The starting design is a 76-residue minibinder set against a DUF4440 domain-containing protein from Silvanigrella. All structures and binding outcomes here are computed predictions, with no experimental affinity data behind them.

Target sequence: MTENLKLIEHIKGLEERLLQPFVRCSKKELETLLAEEFIEYASSGHIFNKLEIINALLEEVEVHYKLEKFNINKMSEEIILANYVAVKNDKFYSLRTSIWKYINDKWQIIFHQGTNCSR

Starting design: QSFSVSYAEKLRLFHEFLDRVLREAGREPPGGLSEAELEDLMDALMRNPRLRREFFRYLRRRVARRPEFRERDESQ

Predicted structure:
């Protein structure tokens, strides 16, 4: 129980870091969190690989995100499925799914998908 | 309102911003900073919410508003 709670809070912390402006503007921080095989199916309908998403984020204007209804399912000792609701700028809601994989003694995100929703 | 600025231009403008801030504080800006050193300093600045907002305000003043928005292809 205690170790599982620590894992949940750790993965939630990593998701929250990816939403932080200083992380989204930092090549080094993004390289640390994104797996080499990272793929995103964005809510815009675009598909990004790791290089493409880093380049897009480095050009981004600062935005505010709030994370709601965060939960995880432990698919294996090395694979975590995370689901949550993201609220962009207190107005735009989306459903988010991420897959985190334990690689070389750290957790990195290998997959992210966003789906716009009304609430 | 959204706008974008290339990473190379953002880093150049960060260098200008840093020099301005240091001179206003009565300090001589360091000379000969490498790109990697500027990236490290920018990363450190971005951790400070007040300085980050001041830098983004500076960027907005220095960069002309684009007639069209870059498509928002970011992870959401």
């Amino acid at each position: 129980m205690t170790e599982n709670l620590k894992l949940i809070e750790h993965i939630k912390g990593l998701e929250e870091r990816l939403l932080q402006p200083f992380v989204r503007c930092s090549k080094k921080e993004l390289e640390t969190l994104l797996a080499e095989e990272f793929i995103e199916y964005a809510s815009s309908g675009h598909i990004f690989n790791k290089l493409e998403i880093i380049n897009a984020l480095l050009e981004e204007v600062e935005v505010h995100y709030k994370l709601e209804k965060f939960n995880i399912n432990k698919m294996s000792e090395e694979i975590i499925l995370a689901n949550y609701v993201a609220v962009k700028n207190d107005k735009f809601y989306s459903l988010r799914t991420s897959i985190w994989k334990y690689i070389n003694d750290k957790w990195q995100i290998i997959f992210h998908q966003g789906t716009n929703c009304s609430r | 309102q959204s706008f974008s600025v290339s990473y190379a231009e953002k880093l150049r403008l960060f260098h200008e911003f840093l020099d301005r801030v240091l001179r206003e504080a009565g300090r001589e800006p360091p000379g000969g900073l490498s790109e990697a050193e500027l990236e490290d300093l920018m990363d450190a600045l971005m951790r400070n919410p007040r300085l980050r907002r001041e830098f983004f305000r500076y960027l907005r003043r220095r960069v002309a508003r684009r007639p069209e928005f870059r498509e928002r292809d970011e992870s959401q």

The binder's first strand and helix lie along target residues Leu58 to Val61. Its second and third helices cover target Pro21, Phe22 and Cys25, while binder Glu39, Asp40 and Arg47 form salt bridges with target Lys27, Lys28 and Glu29, respectively. The C-terminal tail reaches target Lys88 and Arg96. This design is the first lead, and all replacements are in the binder.

## Mutant 1: third helix and tail

Relative to the current lead, R52K+R72M is predicted to weaken the association with the target. Binder Arg52 rests against target Pro21, whereas Arg72 has no regular partner. The mutant cannot be placed reliably, so its contacts offer no explanation, and it is set aside.

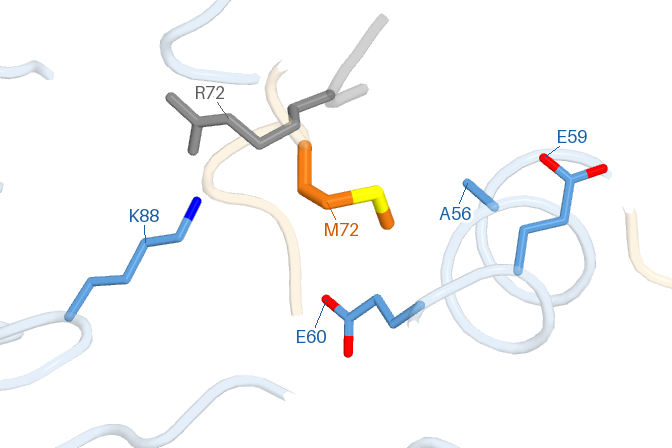
R72M near target Ala56, Glu59, Glu60 and Lys88, with the old side chain gray, the new one orange and target residues blue. In every panel, a dashed line is a polar contact in that particular model; the text goes by what most predictions agree on, which may be fewer bonds.

## Mutant 2: conservative tail replacements

D73S+E74D+S75T probably makes no difference to predicted binding. Binder residue 74 gives up a salt bridge with target Lys88 but also escapes the like charge of Glu60, settling against Ser44. Thr75 meets target Phe48 and Ile53, and Ser73 remains peripheral. Gains and losses may cancel, and the lead stands.

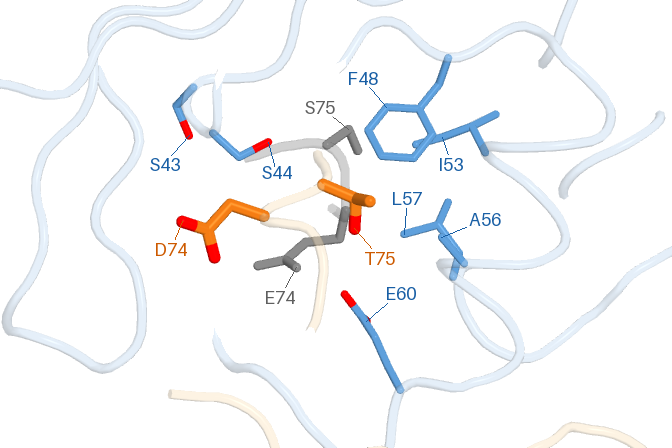
S75T and E74D with target Ser44, Phe48, Ile53 and Glu60.

## Mutant 3: helical face and tail

R47K+R52W+F56M+E74D makes predicted binding weaker. In the lead, the replaced side chains contact target Phe22 and Glu29 (Arg47), Pro21 (Arg52), Cys25 and Glu62 (Phe56), and Lys88 (Glu74). Disturbing so much at once may be costly, but no dependable pose shows how. The mutant is dropped.

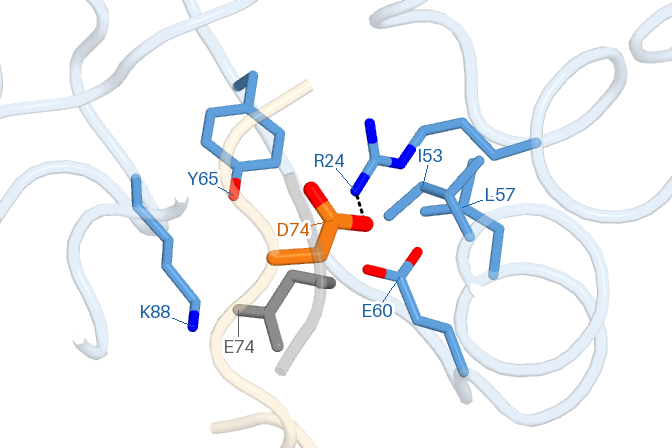
E74D with target Arg24, Glu60, Tyr65 and Lys88.

## Mutant 4: helices and C-terminus

Against the current lead, the predicted binding of E39M+R52V+S75G+Q76E is judged worse. Methionine cannot keep binder Glu39's salt bridge with target Lys27, and glycine probably loosens the tail. These are only inferences, since the mutant's placement is uncertain. The lead is retained.

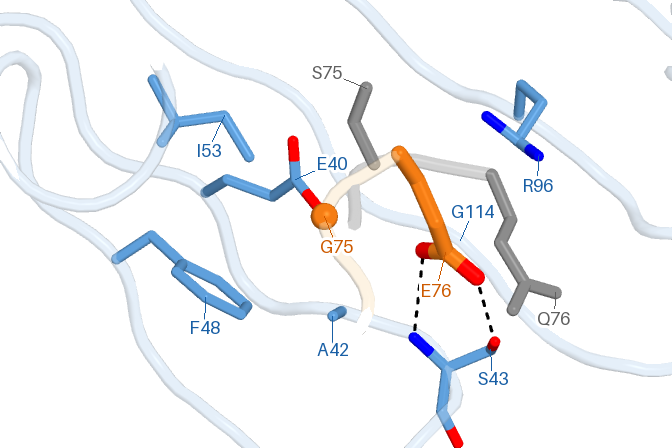
Q76E and S75G with target Glu40, Phe48, Ile53 and Arg96.

## Mutant 5: polar tail replacements

After R72N+D73H+S75N+Q76R, the binder is expected to hold the target about as tightly as the current lead does. Residue 76 loses its backbone hydrogen bond to target Arg96, while binder Arg60 gains contact with Val61. The new polar side chains at most graze the target, and none is adopted.

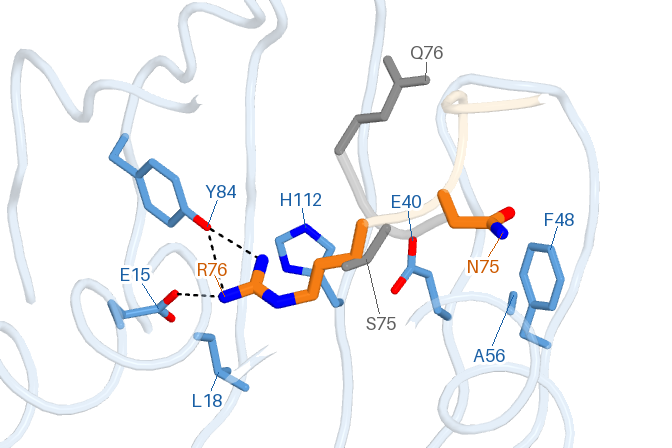
Q76R and S75N with target Leu18, Glu40, Phe48 and His112.

## Mutant 6: charges on the second helix

Relative to the current lead, D40G+R47V weakens the predicted association. It removes the charges that pair with target Lys28 and Glu29, and glycine tends to destabilize a helix. Either could matter, but the model settles on no clear pose. The lead is unchanged.

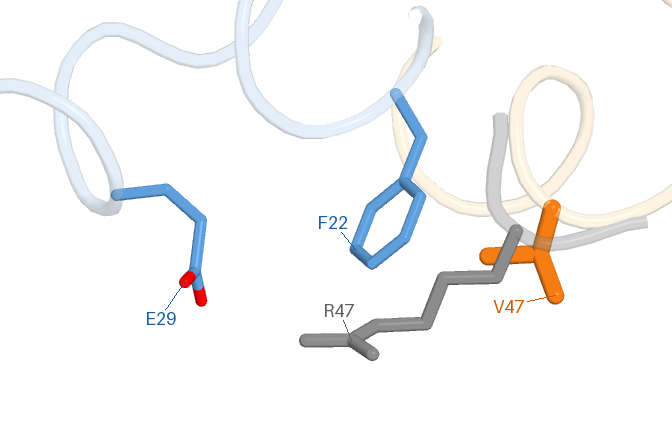
R47V with target Phe22 and Glu29.

## Mutant 7: strand, helix and C-terminus

F3Y+D43L+S75V+Q76L probably improves binding, according to the prediction. Where serine only brushed the surface, binder Val75 nestles against target Phe48, Ile53 and Leu57. Leu76 fits among target Leu18, Phe38, Ile53 and His112, and the tail backbone hydrogen-bonds to Arg24, Glu40 and Arg96.

Binder Leu43 trades a hydrogen bond to target Ser26 for nonpolar contact with Phe22 and Cys25, and Tyr3 pairs its backbone with Val61. The salt bridges to target Lys27 and Lys28 disappear. Burying nonpolar surface plausibly outweighs that loss, though no single replacement can be credited. This mutant becomes the lead.

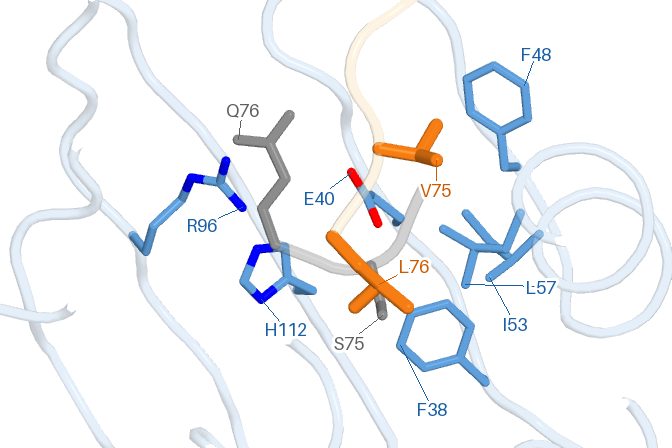
Q76L and S75V with target Phe38, Phe48, Ile53, Leu57 and His112, the old binder superimposed on the new pose.

## Mutant 8: first strand and tail

V5I+E74D makes computed binding stronger. Binder Ile5 keeps the backbone hydrogen bond to target Glu59. The shorter Asp74 lies against target Tyr65 and stays paired with Arg96, losing the Lys88 salt bridge. Binder Phe69 reaches target Ser44 and His46, while Tyr3 leaves Val61. This mixed exchange does not clearly explain the gain, but both replacements are carried forward.

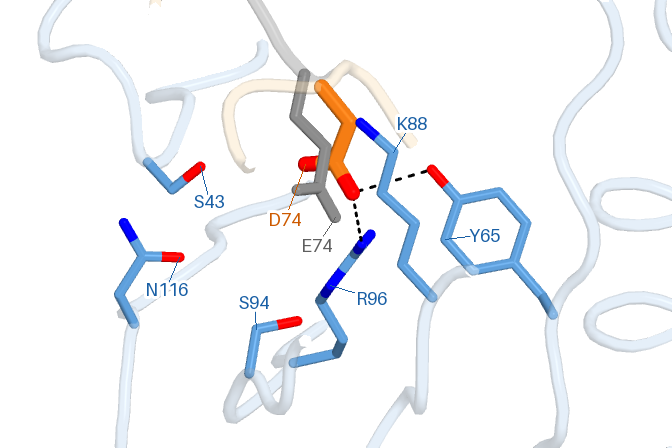
E74D with target Tyr65, Lys88 and Arg96.

## Mutant 9: loops and third helix

Compared with the current lead, S2T+E28P+F56Y+D73E is judged better in predicted binding. Binder Glu73 reaches further than aspartate, hydrogen-bonding to target Ser44 and His46 and touching Phe48. Thr2 adds a hydrogen bond to target Lys88, and Tyr3 regains its pairing with Val61. Tyr56 keeps phenylalanine's partners, and Pro28 stays off the interface. The added polar contacts may account for the gain, and this mutant takes the lead.

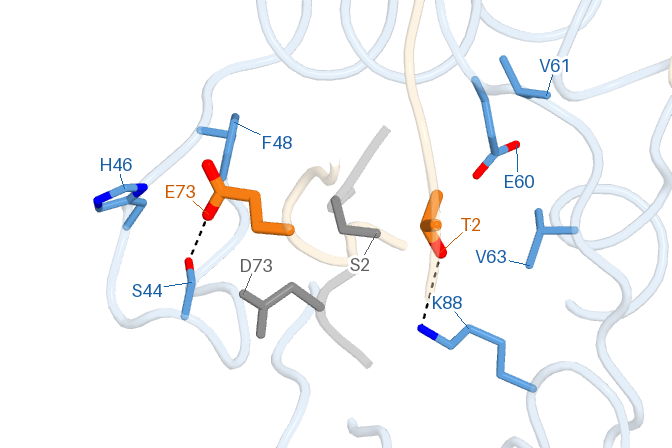
D73E and S2T with target Ser44, His46, Phe48, Glu60 and Lys88.

## Mutant 10: charge reversals

After R20E+R27E, the binder is predicted to hold the target more loosely than the current lead does. Neither position engages the target before or after, although binder Leu59 loses contact with Val61. The cause may be indirect, through overall charge or fold. Both arginines stay.

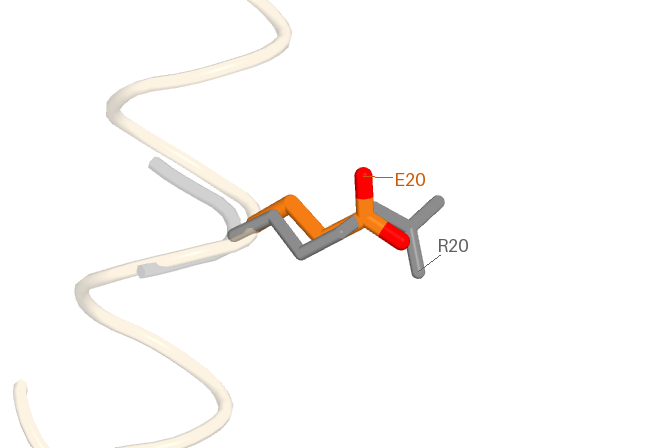
R20E, with no target residue close enough to be drawn.

## Mutant 11: first strand and second helix

Relative to the current lead, Y3F+S4N+M46Q greatly weakens the predicted association. Binder Tyr3 and Ser4 lie along target Val61 and Glu59, and Met46 covers Phe22 and Cys25. A polar glutamine may suit that nonpolar patch poorly, but without a trustworthy pose the effects cannot be separated. The mutant is discarded.

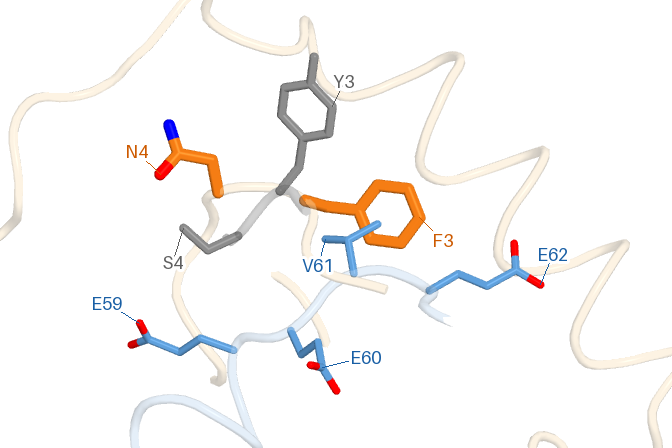
Y3F and S4N with target Glu59 to Glu62, the mutant superimposed on the earlier design's pose.

## Mutant 12: nonpolar replacements

R52F+E73M probably impairs predicted binding severely. Binder Phe52 still rests on target Pro21. Met73 remains beside target Ser44 and His46 but loses glutamate's hydrogen bonds and its contact with Phe48, which suggests that filling this space is not enough. Binder Phe69 also leaves Val61. The lead stands.

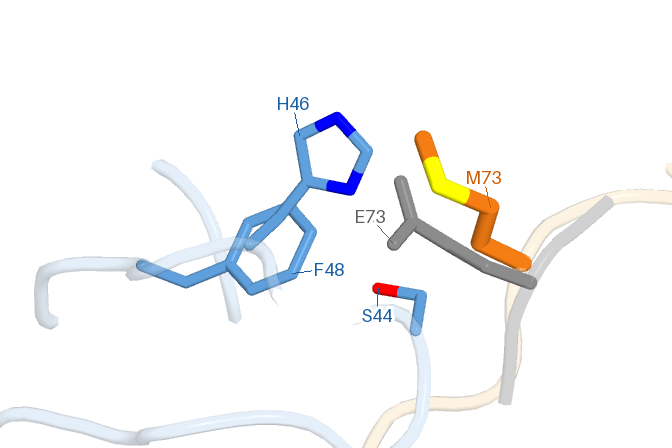
E73M with target Ser44, His46 and Phe48.

## Mutant 13: removing charges

R60L+D74T makes predicted binding much weaker. Binder Leu60 touches target Val61 in place of arginine's salt bridge with Glu62, and Thr74 offers Lys88 only a hydrogen bond. Binder Leu59 and Phe69 also slip off Val61. The lost charge pairs are a plausible cause, and neither replacement is kept.

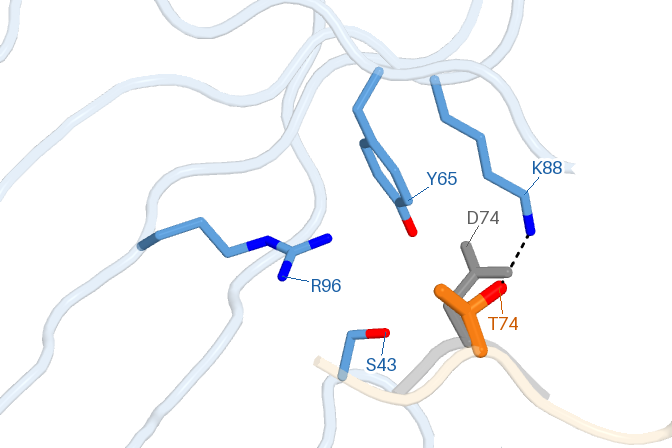
D74T with target Tyr65, Lys88 and Arg96.

## Mutant 14: second helix and tail

Against the current lead, the modelled binding of L43N+D74E is judged far worse. Binder Asn43 only skims target Cys25 and Ser26, where leucine sat closely, and Phe69 leaves Val61. Yet Glu74 keeps the Lys88 salt bridge and adds bonds to target Tyr65 and Arg96. The contacts do not explain so large a fall. The lead is retained.

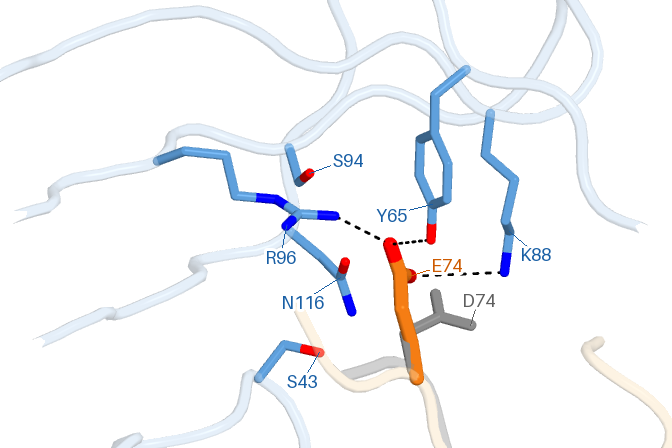
D74E with target Tyr65, Lys88 and Arg96.

## Mutant 15: second and third helices

After L43E+V63G, the binder is expected to hold the target more tightly than the current lead does. Binder Glu43 hydrogen-bonds to target Ser26, despite the nearby like charge of Glu29, while residue 63 has no steady partner in either form. Target Glu59 gains a backbone hydrogen bond from binder Tyr7 and a salt bridge with Arg70, so the benefit may partly reflect a shifted fit. This is the new lead.

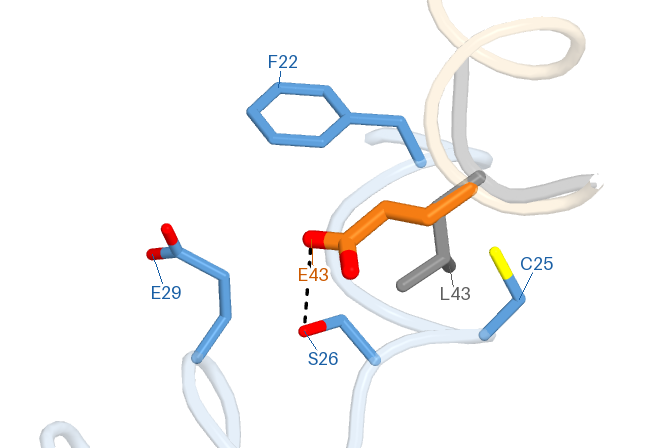
L43E with target Phe22, Cys25, Ser26 and Glu29.

## Mutant 16: helices and second strand

Relative to the current lead, F14L+L41R+F69Y strengthens the predicted association. Binder residues 14 and 41 remain off the interface, and Tyr69 keeps the contact with target Val61. The second helix seems to resettle: Glu35 and Glu39 pair with target Lys27 and Met42 meets Cys25, while Glu43 leaves Ser26. The effect is probably indirect, and all three replacements are carried forward.

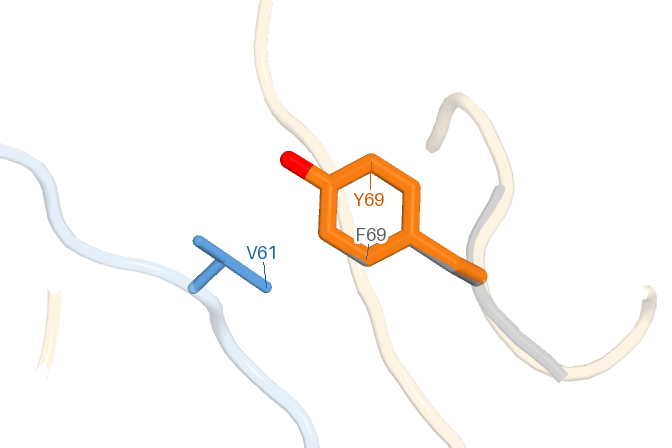
F69Y with target Val61.

## Mutant 17: both ends of the chain

S4G+R72K+V75A+L76F probably impairs binding, as modelled. Binder Gly4 loses contact with target Glu59, and Lys72 loses arginine's bonds to Ala56 and Glu60. The small Ala75 no longer reaches target Ile53 or Leu57. Phe76 finds new nonpolar neighbors but gives up Phe38 and the backbone bond to Arg96. Binder Thr2 and Tyr3 lose their hydrogen bonds too, so both ends appear less well anchored. The lead stands.

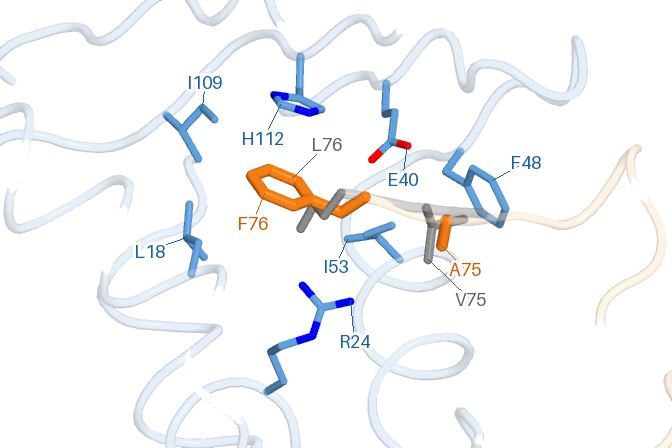
L76F and V75A with target Leu18, Phe48, Ile53, Ile109 and His112.

## Mutant 18: glutamine replacements

E35Q+R52Q makes predicted binding no different. Binder Gln35 loses the salt bridge with target Lys27, perhaps offset by Arg47 pairing with Glu29. Gln52 rests on target Pro21 as arginine does, suggesting that this contact needs no charge. The lead is kept.

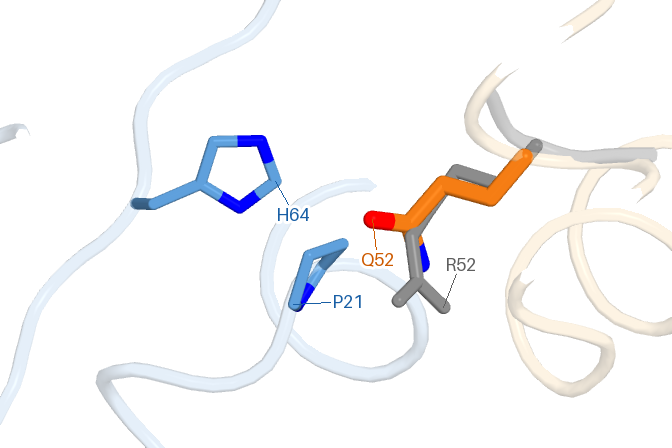
R52Q with target Pro21 and His64.

## The final design and what the target favors

The best design overall is mutant 16, which accumulates the replacements of mutants 7, 8, 9, 15 and 16. It is predicted to bind far better than the start, with a confidently modelled interface.

Final design: QTYSISYAEKLRLLHEFLDRVLREAGRPPPGGLSEAELEDRMEALMRNPRLRREFYRYLRRRGARRPEYREREDVL

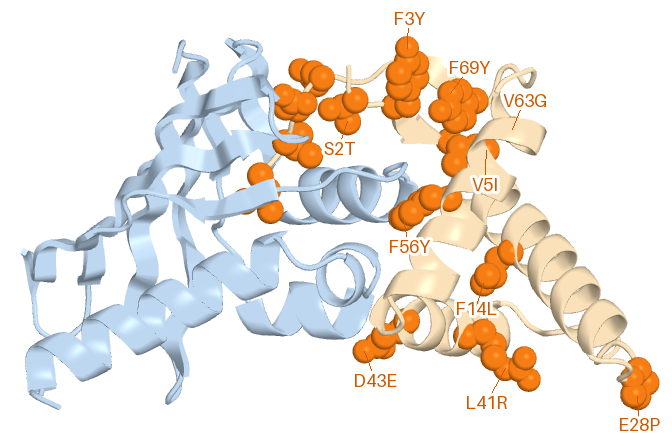
The final complex, with the target pale blue, the binder pale orange and side chains that differ from the start as orange spheres.

The predictions favor a binder whose tail is anchored by aliphatic side chains, with Val75 and Leu76 in the site formed by target Phe38, Phe48, Ile53, Leu57 and His112. Just before them, they favor polar partners: Arg72 for target Glu60, Glu73 for Ser44 and His46, and Asp74 for Lys88.

Along target Glu59 to Val61, the favored arrangement is backbone pairing through binder residues 3 and 5, with Tyr56, Leu59 and Tyr69 around Val61 and with Arg70 and Arg60 meeting Glu59 and Glu62. Binder Met42 and Met46 supply nonpolar cover for the patch of target Pro21, Phe22 and Cys25, and an acidic residue faces Lys27. Binder position 43 accommodates leucine or glutamate, and position 52 arginine or glutamine.

The predictions disfavor combinations that shrink Val75 while enlarging Leu76, remove the charge at 73 or 74, make Met46 polar, put asparagine at 43, or turn Arg20 and Arg27 acidic. Because every mutant carries several replacements, these preferences are better supported as sets than position by position.